# Changing a nanobody against ribosomal protein eL31

The target is large ribosomal subunit protein eL31 from the TACK group.

Target sequence: MAEERKIFLRLGRIVREKYPRRRRAAGEVRTIRRIVARIMKIDQEKVKIDPLLNEIIWSRGNNPPRRLRISVEYDEEEGLATVKPLFE

Starting nanobody binder (numbered sequentially, not by an antibody scheme): QVQLQESGGGLVQPGGSLRLSCAASGSLSDDHLMGWYRQTPGNQRELVATIYLDIMMMYADSLKGRFTISRENAENTVYLQMNSLKPEDTAIYYCKYDEDPGHPDDYDYWGQGTQVTVSS

The predicted pose of the binder on its target:
């Protein structure tokens, strides 16, 4: 049975502080994975980024969104967290 | 060892606002969660809001956007802005400090609580 959590992220500052301009979109994806793994208390490799979310992050090249709303669905049987964009 | 000091509770009329603060001191880690929980008599503590550093916020669905958790970069103080307060928000509000789960001294710390009363 999957459990869903709705999360608000402010990523602009931390991504820009850690990643050079050309790596910011990839850096934001990496940062989201790290945050979700920390919150769910699972290994980062168990965090799956939905392709639509990846498309949103890359939609403006290496100028990823500064703020994101996401939904995290946790499958306890598989030990996997799936991260999707939240359009509400 | 982590010490938590809550403040900002009190009596308020329906529709009013309050701002709670929780100052953390002691042996603080760089990677921790802080948050607010609330408790009414006869019930378990329930999550109100959680913040990770200043980059992630999560709220109980029942709040419907009325509450905002925040944190200043240089401070170990977390705030809960409560707007459009209702009588059902009456509770003792507790601050929680959650150490990094991978840290050898991974303990949960709780404040003493601050009473919020919304008169009907």
């Amino acid at each position: 049975m999957a459990e869903e959590r709705k999360i608000f992220l402010r990523l602009g500052r931390i991504v820009r502080e850690k990643y050079p301009r050309r790596r910011r979109a990839a850096g934001e994806v990496r940062t989201i994975r790290r945050i979700v793994a920390r919150i769910m208390k699972i290994d980062q490799e168990k965090v799956k980024i939905d392709p639509l979310l990846n498309e949103i992050i890359w939609s403006r090249g290496n100028n990823p969104p500064r703020r994101l709303r996401i939904s995290v669905e946790y499958d306890e049987e598989e030990g996997l967290a799936t991260v999707k964009p939240l359009f509400e | 060892q982590v010490q938590l000091q809550e403040s900002g509770g009190g009596l308020v009329q329906p529709g009013g606002s309050l701002r709670l603060s929780c100052a953390a001191s002691g042996s603080l880690s760089d990677d921790h969660l802080m948050g607010w929980y609330r408790q009414t008599p006869g019930n378990q503590r329930e999550l109100v809001a959680t913040i990770y550093l200043d980059i992630m916020m999560m709220y109980a669905d029942s709040l419907k956007g009325r509450f905002t958790i925040s944190r200043e970069n240089a401070e170990n103080t977390v705030y809960l802005q409560m707007n459009s307060l209702k009588p059902e928000d009456t509770a003792i509000y507790y601050c929680k400090y959650d150490e990094d789960p991978g840290h050898p001294d991974d303990y949960d710390y709780w404040g003493q609580g601050t009473q919020v009363t919304v008169s009907s």

All structures and effects of sequence changes described here come from computer predictions, not measurements.

## Step 1

Q: In the binder, Tyr52 of CDR2 rests against Ile35 and Arg38 on a target helix, while Asp100 of CDR3 only grazes Arg38. What do Y52F and D100Q do to the starting design?

A: The pair is strongly disfavored by the calculation, so the starting design stays. No reliable binding pose emerges. Removing a hydroxyl and a negative charge may leave the target's arginine with poorer polar partners, though neither change can be blamed alone.

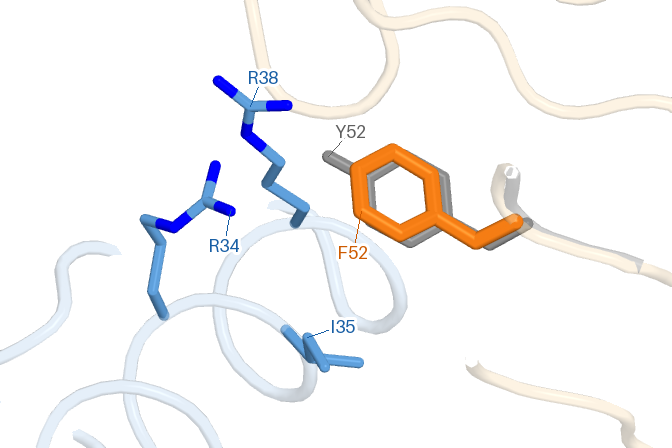
Y52F near target Arg34, Ile35 and Arg38, with the old side chain in gray, the new one in orange and target residues in blue. Here and below, any dashes link polar atoms that lie close in one sampled model; a bond that most other predictions lack is treated as absent in the text.

## Step 2

Q: Binder Asp31 in CDR1 forms a salt bridge with target Arg38, and binder Tyr59 in CDR2 lies against Phe8 on a target strand. How does the design fare with D31L and Y59R?

A: It is predicted to bind far worse, and both changes are dropped. The binder's placement becomes uncertain. Leucine cannot form a salt bridge, and arginine brings positive charge to a strand already rich in it, so either could contribute.

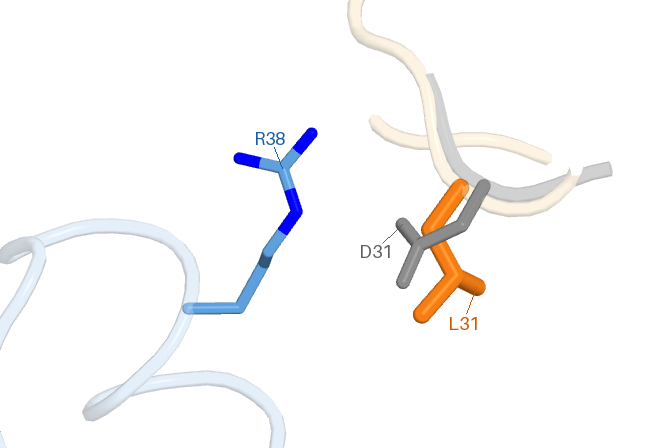
D31L beside target Arg38, overlaid on the earlier pose.

## Step 3

Q: Binder Leu33, also in CDR1, touches the same target Arg38 that pairs with Asp31. What follows from D31N and L33F?

A: The variant underperforms in silico and is set aside. Its position on the target is not dependably predicted. Asparagine keeps the shape of aspartate without the charge, which probably weakens the attraction to Arg38, and the larger phenylalanine may crowd the site.

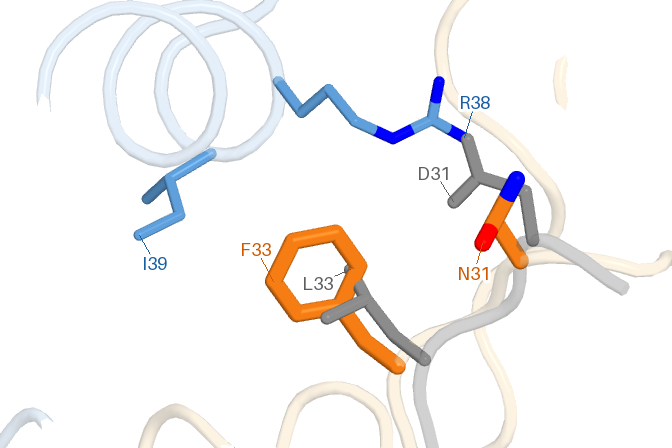
L33F and D31N with target Arg38 and Ile39.

## Step 4

Q: Binder Pro101 in CDR3 sits against target Arg38 and the loop residue Lys41. What is the effect of P101F together with Y59R, at the binder's contact with target Phe8?

A: The combination is predicted to destabilize the complex greatly, and the starting design remains the best so far. No trustworthy pose is found. Y59R recurs from step 2, making the lost aromatic contact a suspect, but exchanging a compact, rigid proline for phenylalanine could also disturb CDR3.

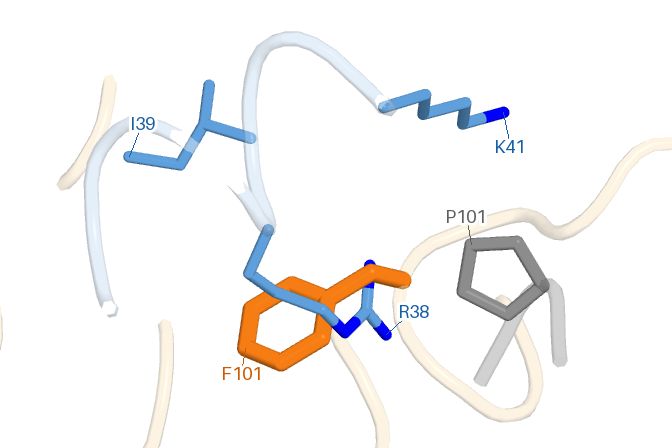
P101F with target Arg38, Ile39 and Lys41, overlaid on the earlier pose.

## Step 5

Q: Target Arg38 is touched by both binder Tyr52, which also meets Ile35, and binder Pro101, which also meets Lys41. What happens with Y52Q and P101Y?

A: These changes are predicted to be highly deleterious and are not kept. The prediction does not settle on a clear complex. Glutamine lacks the broad ring of tyrosine, and a new ring at position 101 apparently does not compensate.

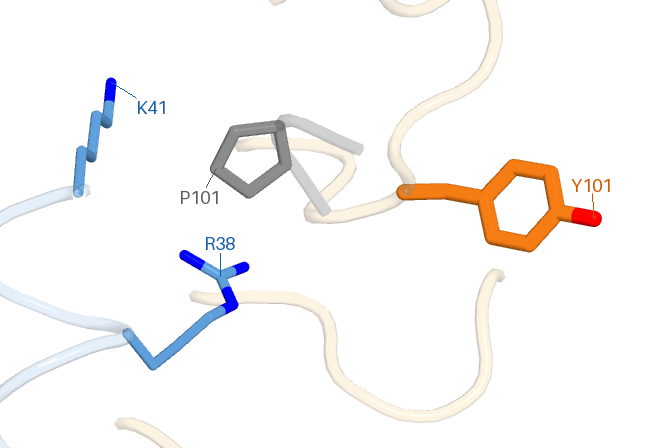
P101Y with target Arg38 and Lys41, overlaid on the earlier pose.

## Step 6

Q: In CDR2, binder Ile55 makes a backbone hydrogen bond with target Arg10 and touches Ile14 and Ile35. Binder Met56 nestles among target Ile7, Leu9, Ile35 and Ile39. How do I55Q and M56V perform?

A: They fall far short of the starting design in silico and are discarded. The binder has no well-defined placement. A plausible reason is that this hydrophobic patch is poorly served by a polar glutamine and by a valine too short to reach as far as methionine.

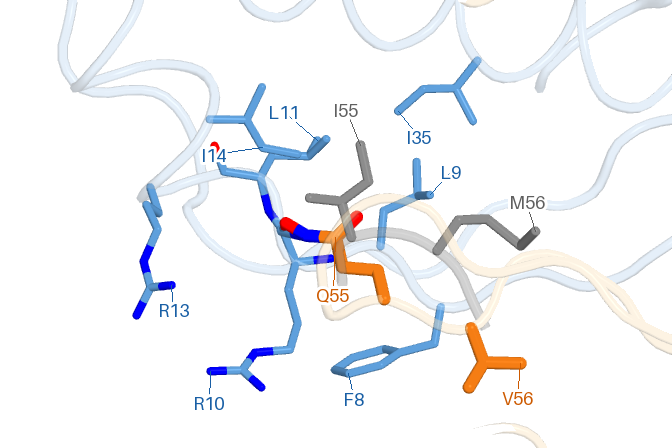
I55Q and M56V among target Phe8, Leu9, Arg10, Leu11, Arg13, Ile14 and Ile35.

## Step 7

Q: Binder Met56 occupies the hydrophobic patch between the target's strand and helix, whereas binder Glu99 in CDR3 only brushes target Arg38. What comes of M56K and E99W?

A: Predicted binding is much worse, so the starting design stands. No pose can be assigned with confidence. Lysine has about the reach of methionine, but burying its charge among isoleucines and leucine is probably costly. E99W also removes an acid near a basic surface.

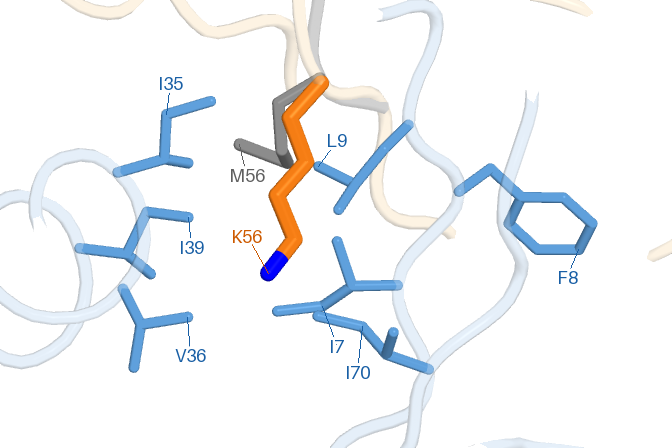
M56K among target Ile7, Phe8, Leu9, Ile35, Val36, Ile39 and Ile70, overlaid on the earlier pose.

## Step 8

Q: In CDR3, binder Asp98 makes only glancing contact with target Arg38 and Lys41, and binder Pro104 has no consistent contact with the target. What do D98E and P104R do?

A: The pair is favored by the calculation, and both changes are carried forward in the new best design so far. Glu98 forms a salt bridge with Lys41, probably because its extra methylene brings the charge within reach. Arg104 makes no lasting target contact, although an indirect contribution cannot be excluded.

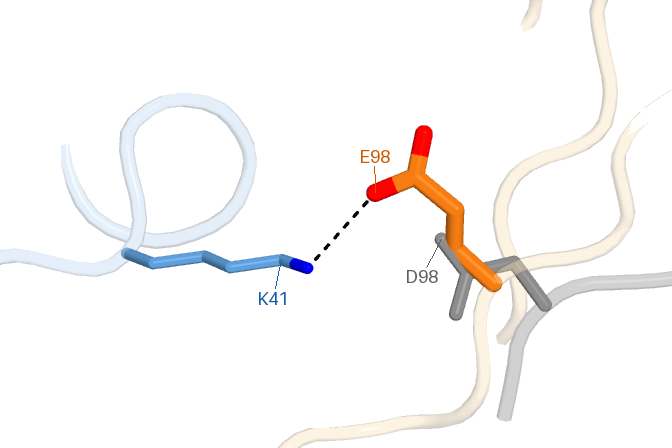
D98E beside target Lys41.

## Step 9

Q: Along the target strand, binder Met58 touches Arg5 and Ile7, and binder Tyr59 touches Phe8. How do M58Y and Y59F compare with the best design so far?

A: The calculation disfavors them by a wide margin, and the step 8 design stays. Tyr58 touches Arg5 but not Ile7, Phe59 has no stable target contact, and binder Met57 loses its contact with target Arg10. Glu98 gains a hydrogen bond to the backbone of target Arg38. The bulkier residue 58 or the missing hydroxyl at 59 may loosen the fit along the strand.

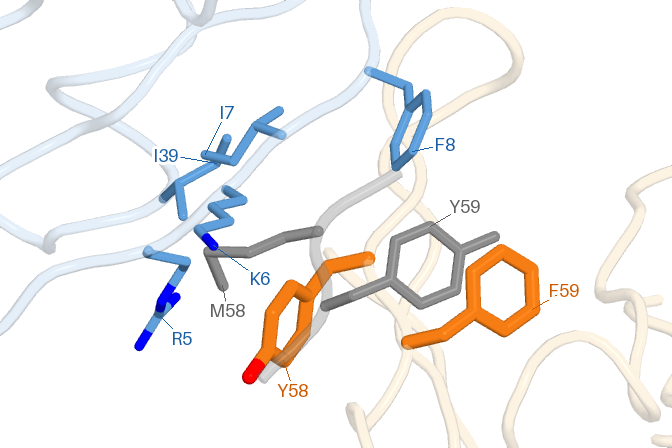
M58Y and Y59F with target Arg5, Lys6, Ile7, Phe8 and Ile39.

## Step 10

Q: Binder Tyr52 lies against target Ile35 and Arg38, and binder Tyr59 against target Phe8. What is the result of Y52F and Y59L?

A: A large destabilization of the complex is predicted, and neither change is retained. The binding arrangement is left unresolved. Both replacements are hydrophobic, which suggests that hydrophobicity alone is insufficient at one or both sites. The tyrosines' shape or hydroxyl groups may matter.

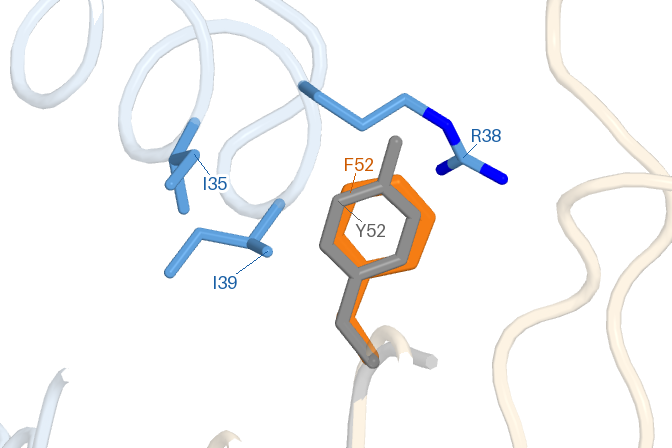
Y52F with target Ile35, Arg38 and Ile39, overlaid on the earlier pose.

## Step 11

Q: Binder Met57 in CDR2 shares a backbone hydrogen bond with target Phe8 and leans on Phe8 and Arg10. Binder His103 in CDR3 has no regular target contact. What happens with M57E and H103K?

A: This variant outperforms the step 8 design in silico and becomes the best design so far, with both changes kept. Glu57 preserves the backbone bond and adds a salt bridge with Arg10, while Lys103 has no sustained target contact. Binder Met58 gains contact with target Ile39, and Tyr52 loses contact with Ile35. The new charge pair is the likeliest explanation, though it is not tested alone.

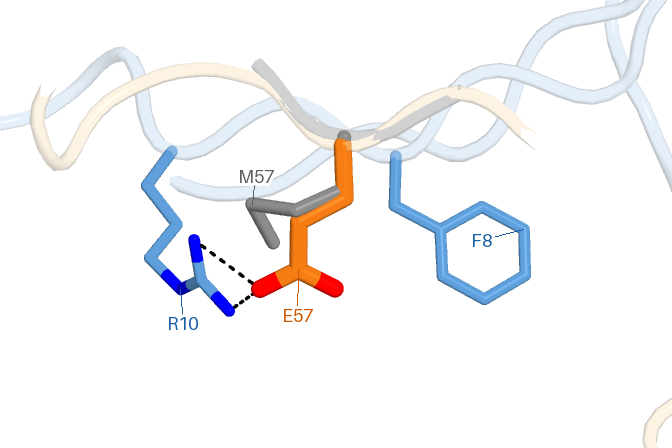
M57E beside target Phe8 and Arg10.

## Step 12

Q: Binder Asp31 pairs with target Arg38, and binder Glu57 pairs with target Arg10 while bonding to the backbone of Phe8. What do D31S and E57P do?

A: They are predicted to be very deleterious, leaving the step 11 design in place. No credible pose results. Both positions lose their negative charge, and proline also lacks the backbone NH used in strand pairing, so it may disrupt the link to Phe8.

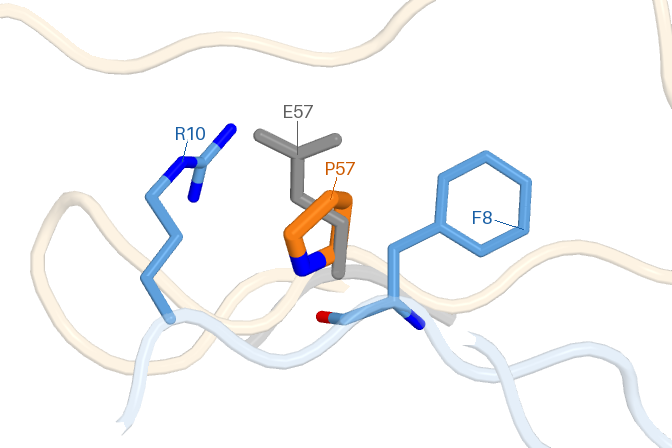
E57P with target Phe8 and Arg10, overlaid on the earlier pose.

## Step 13

Q: Binder Glu57 and Glu98 form salt bridges with target Arg10 and Lys41, respectively. How does the design fare with E57Y and E98Y?

A: It underperforms badly in silico and is not adopted. Tyr57 keeps the backbone bond to target Phe8 and rests on Arg10, and Tyr98 hydrogen-bonds to the backbone of target Arg38. Binder Leu33 and Tyr52 gain contacts on the target helix, but hydrogen bonds from Tyr52 to Arg38 and from Tyr59 to the target's Lys6 backbone disappear. The new contacts apparently cannot replace the lost salt bridges and hydrogen bonds.

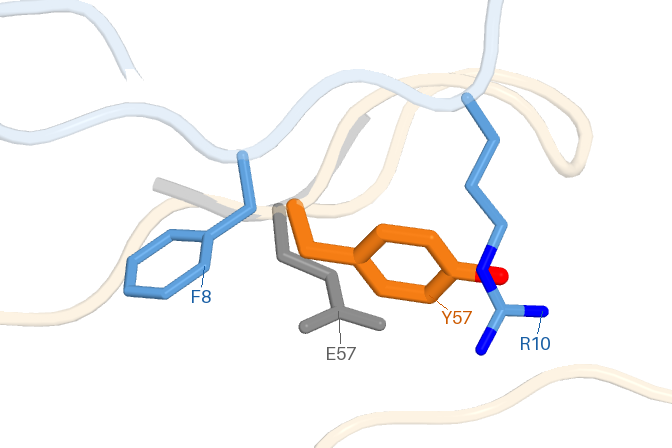
E57Y beside target Phe8 and Arg10.

## Step 14

Q: Binder Tyr59 makes a backbone hydrogen bond with target Lys6 and touches Phe8, while binder Glu98 pairs with target Lys41. What follows from Y59V and E98Y?

A: The variant is predicted to bind much worse, and the step 11 design stays. Val59 has no persistent target contact, and Tyr98 again bonds to the backbone of target Arg38. The binder's framework Leu47 leaves target Arg5, and Tyr52 leaves Arg38. Gains elsewhere include a salt bridge from binder Asp31 to target Arg34, but these seem not to offset the weaker hold on the strand and on Lys41.

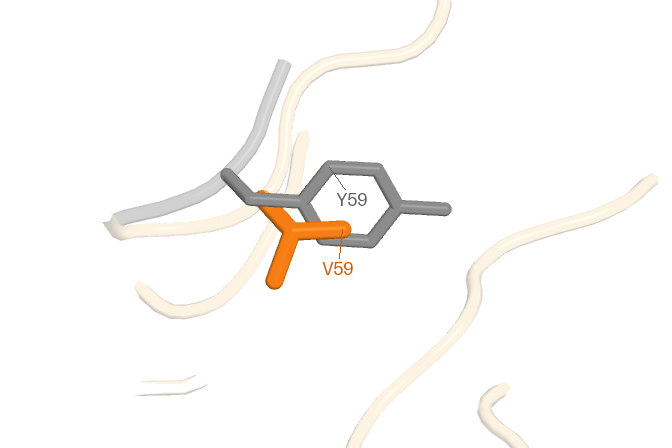
Y59V with the previous binder overlaid on the new pose, and no target residue near enough to draw.

## Step 15

Q: In CDR2, binder Asp54 forms a salt bridge with Arg13 on a target helix. Binder Ile55 bonds to the backbone of target Arg10 and touches Ile14 and Ile35. What is the effect of D54N and I55L?

A: The calculation disfavors the pair, so it is dropped. Leu55 retains the contacts that isoleucine made, whereas Asn54 loses the salt bridge and only skims Arg10. The missing charge is therefore the more likely cause, although leucine's different shape could play a part.

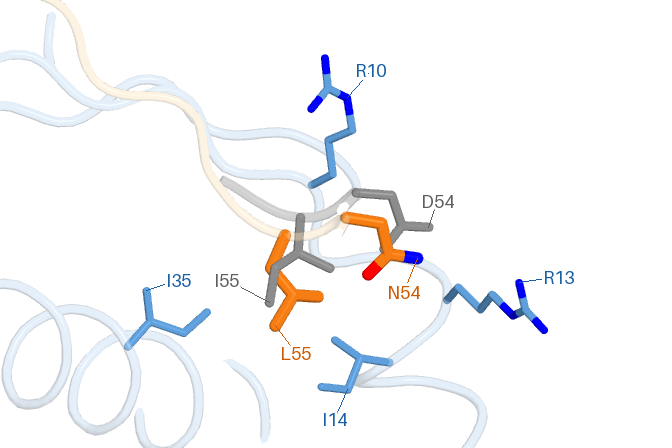
I55L and D54N with target Arg10, Arg13, Ile14 and Ile35.

## Step 16

Q: Binder Glu57 engages target Arg10 and the backbone of Phe8, and binder Pro101 rests on target Arg38. How do E57Y and P101L perform?

A: They are predicted to destabilize the complex substantially and are not carried forward. Tyr57 keeps the backbone bond and lies against Phe8 and Arg10, but Leu101 scarcely reaches Arg38. Binder Leu47 loses target Arg5, and the hydrogen bonds of Tyr52 and Tyr59 vanish as in step 13. That repetition suggests tyrosine at 57 unsettles the interface, though both variants carry another change.

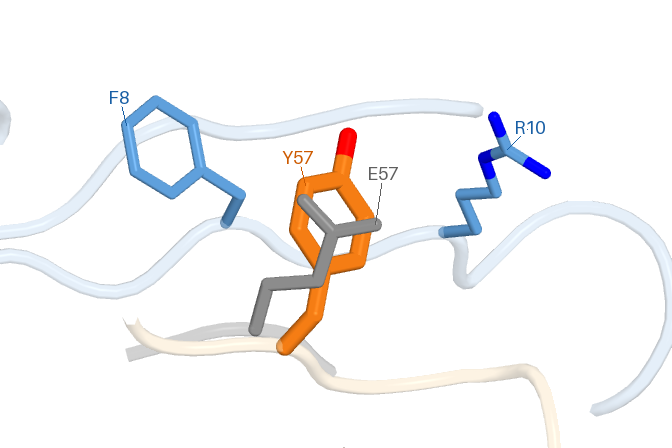
E57Y with target Phe8 and Arg10.

## Step 17

Q: Binder Tyr59 contacts target Lys6 and Phe8, and binder Glu98 is paired with target Lys41. What comes of Y59E and E98Q?

A: The calculation strongly disfavors this variant, and the step 11 design remains. The binder cannot be placed reliably. Glutamine keeps the length of glutamate but cannot form a salt bridge. An acid at 59, even near Lys6, is probably a poor substitute for a ring against Phe8.

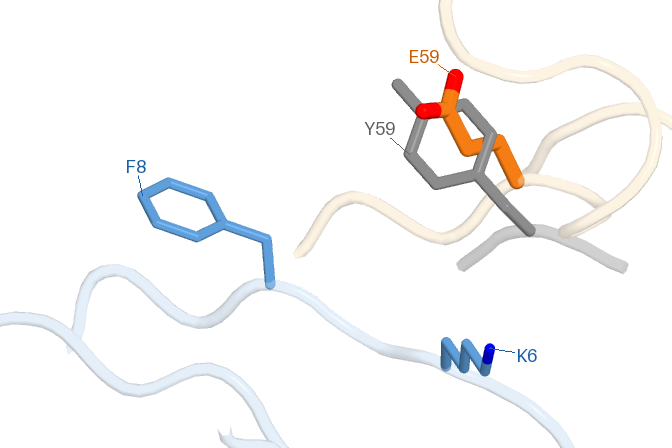
Y59E beside target Lys6 and Phe8.

## Step 18

Q: Binder Tyr52 rests against target Arg38 and hydrogen-bonds to it. Binder Ile55 touches target Ile14 and Ile35 and bonds to the Arg10 backbone. What happens with Y52D and I55E?

A: The pair is predicted to be severely deleterious and is discarded. The binder shifts, with Asp52 forming a salt bridge to target Arg34 and Glu55 forming one to target Arg13. Binder Asp54 loses Arg13, Met56 loses target Ile7, and Leu47 loses target Arg5, despite some new contacts with the helices. Added acids seem to find arginines at the expense of the hydrophobic fit.

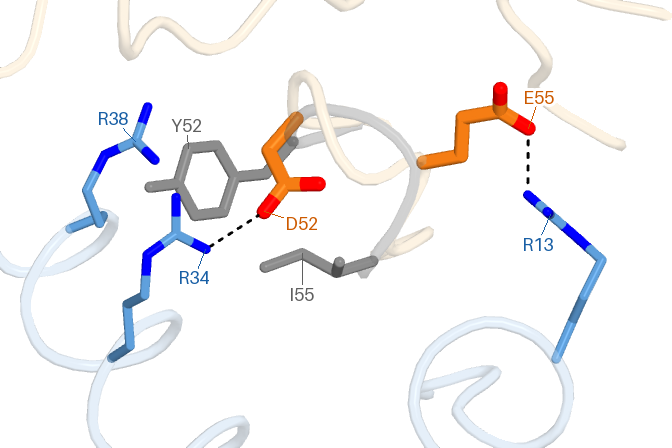
I55E and Y52D with target Arg13, Arg34 and Arg38, the previous binder overlaid on the new pose.

## Step 19

Q: Binder Tyr52 holds target Arg38, and binder Glu57 pairs with target Arg10 and the backbone of Phe8. What do Y52E and E57Q do?

A: Binding is predicted to be far worse, so neither change is kept. No convincing pose appears. Glutamine removes the charge facing Arg10, and glutamate at 52, although complementary to arginine in charge, may be unable to replace tyrosine's flat surface.

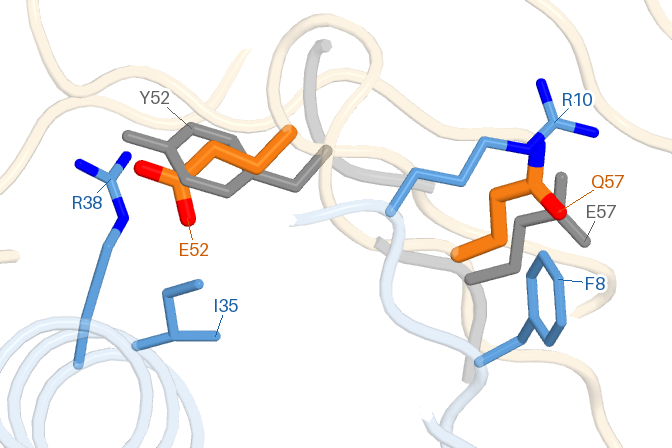
E57Q and Y52E with target Phe8, Arg10, Ile35 and Arg38.

## The resulting design

The best design overall comes from step 11 and carries M57E, D98E, H103K and P104R. It far outperforms the starting design in silico, and its interface is predicted with moderate confidence.

Final sequence: QVQLQESGGGLVQPGGSLRLSCAASGSLSDDHLMGWYRQTPGNQRELVATIYLDIMEMYADSLKGRFTISRENAENTVYLQMNSLKPEDTAIYYCKYEEDPGKRDDYDYWGQGTQVTVSS

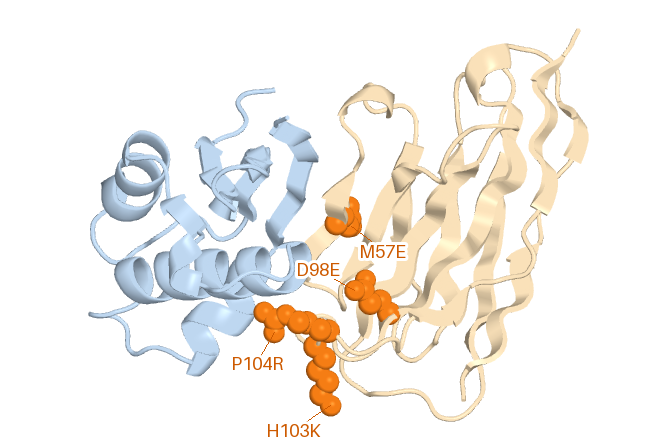
The whole final complex, with the target in pale blue, the binder in pale orange and side chains that differ from the start as orange spheres.

## What this target wants from a binder

The predictions favor a CDR2 that runs along the target strand, with backbone hydrogen bonds from binder positions 55, 57 and 59 to target Arg10, Phe8 and Lys6. Its hydrophobic side chains carry the center of the interface: Ile55 meets target Ile14 and Ile35, Met56 meets Ile7, Leu9 and Ile39, and Met58 meets Arg5, Ile7 and Ile39.

Around that center, the predictions favor acids that reach the target's basic residues. Binder Asp31 pairs with Arg38, Asp54 with Arg13, Glu57 with Arg10, framework Asp61 with Lys6, and Glu98 with Lys41. They also favor keeping binder Tyr59 against target Phe8, and binder Tyr52 and Pro101 against target Arg38.

Changes to avoid, by these predictions, include neutralizing the paired acids, putting polar or charged residues at 55 or 56, placing proline in the paired strand, and replacing either tyrosine, even with an acid. Since every step combines two changes, these preferences for individual positions remain inferences.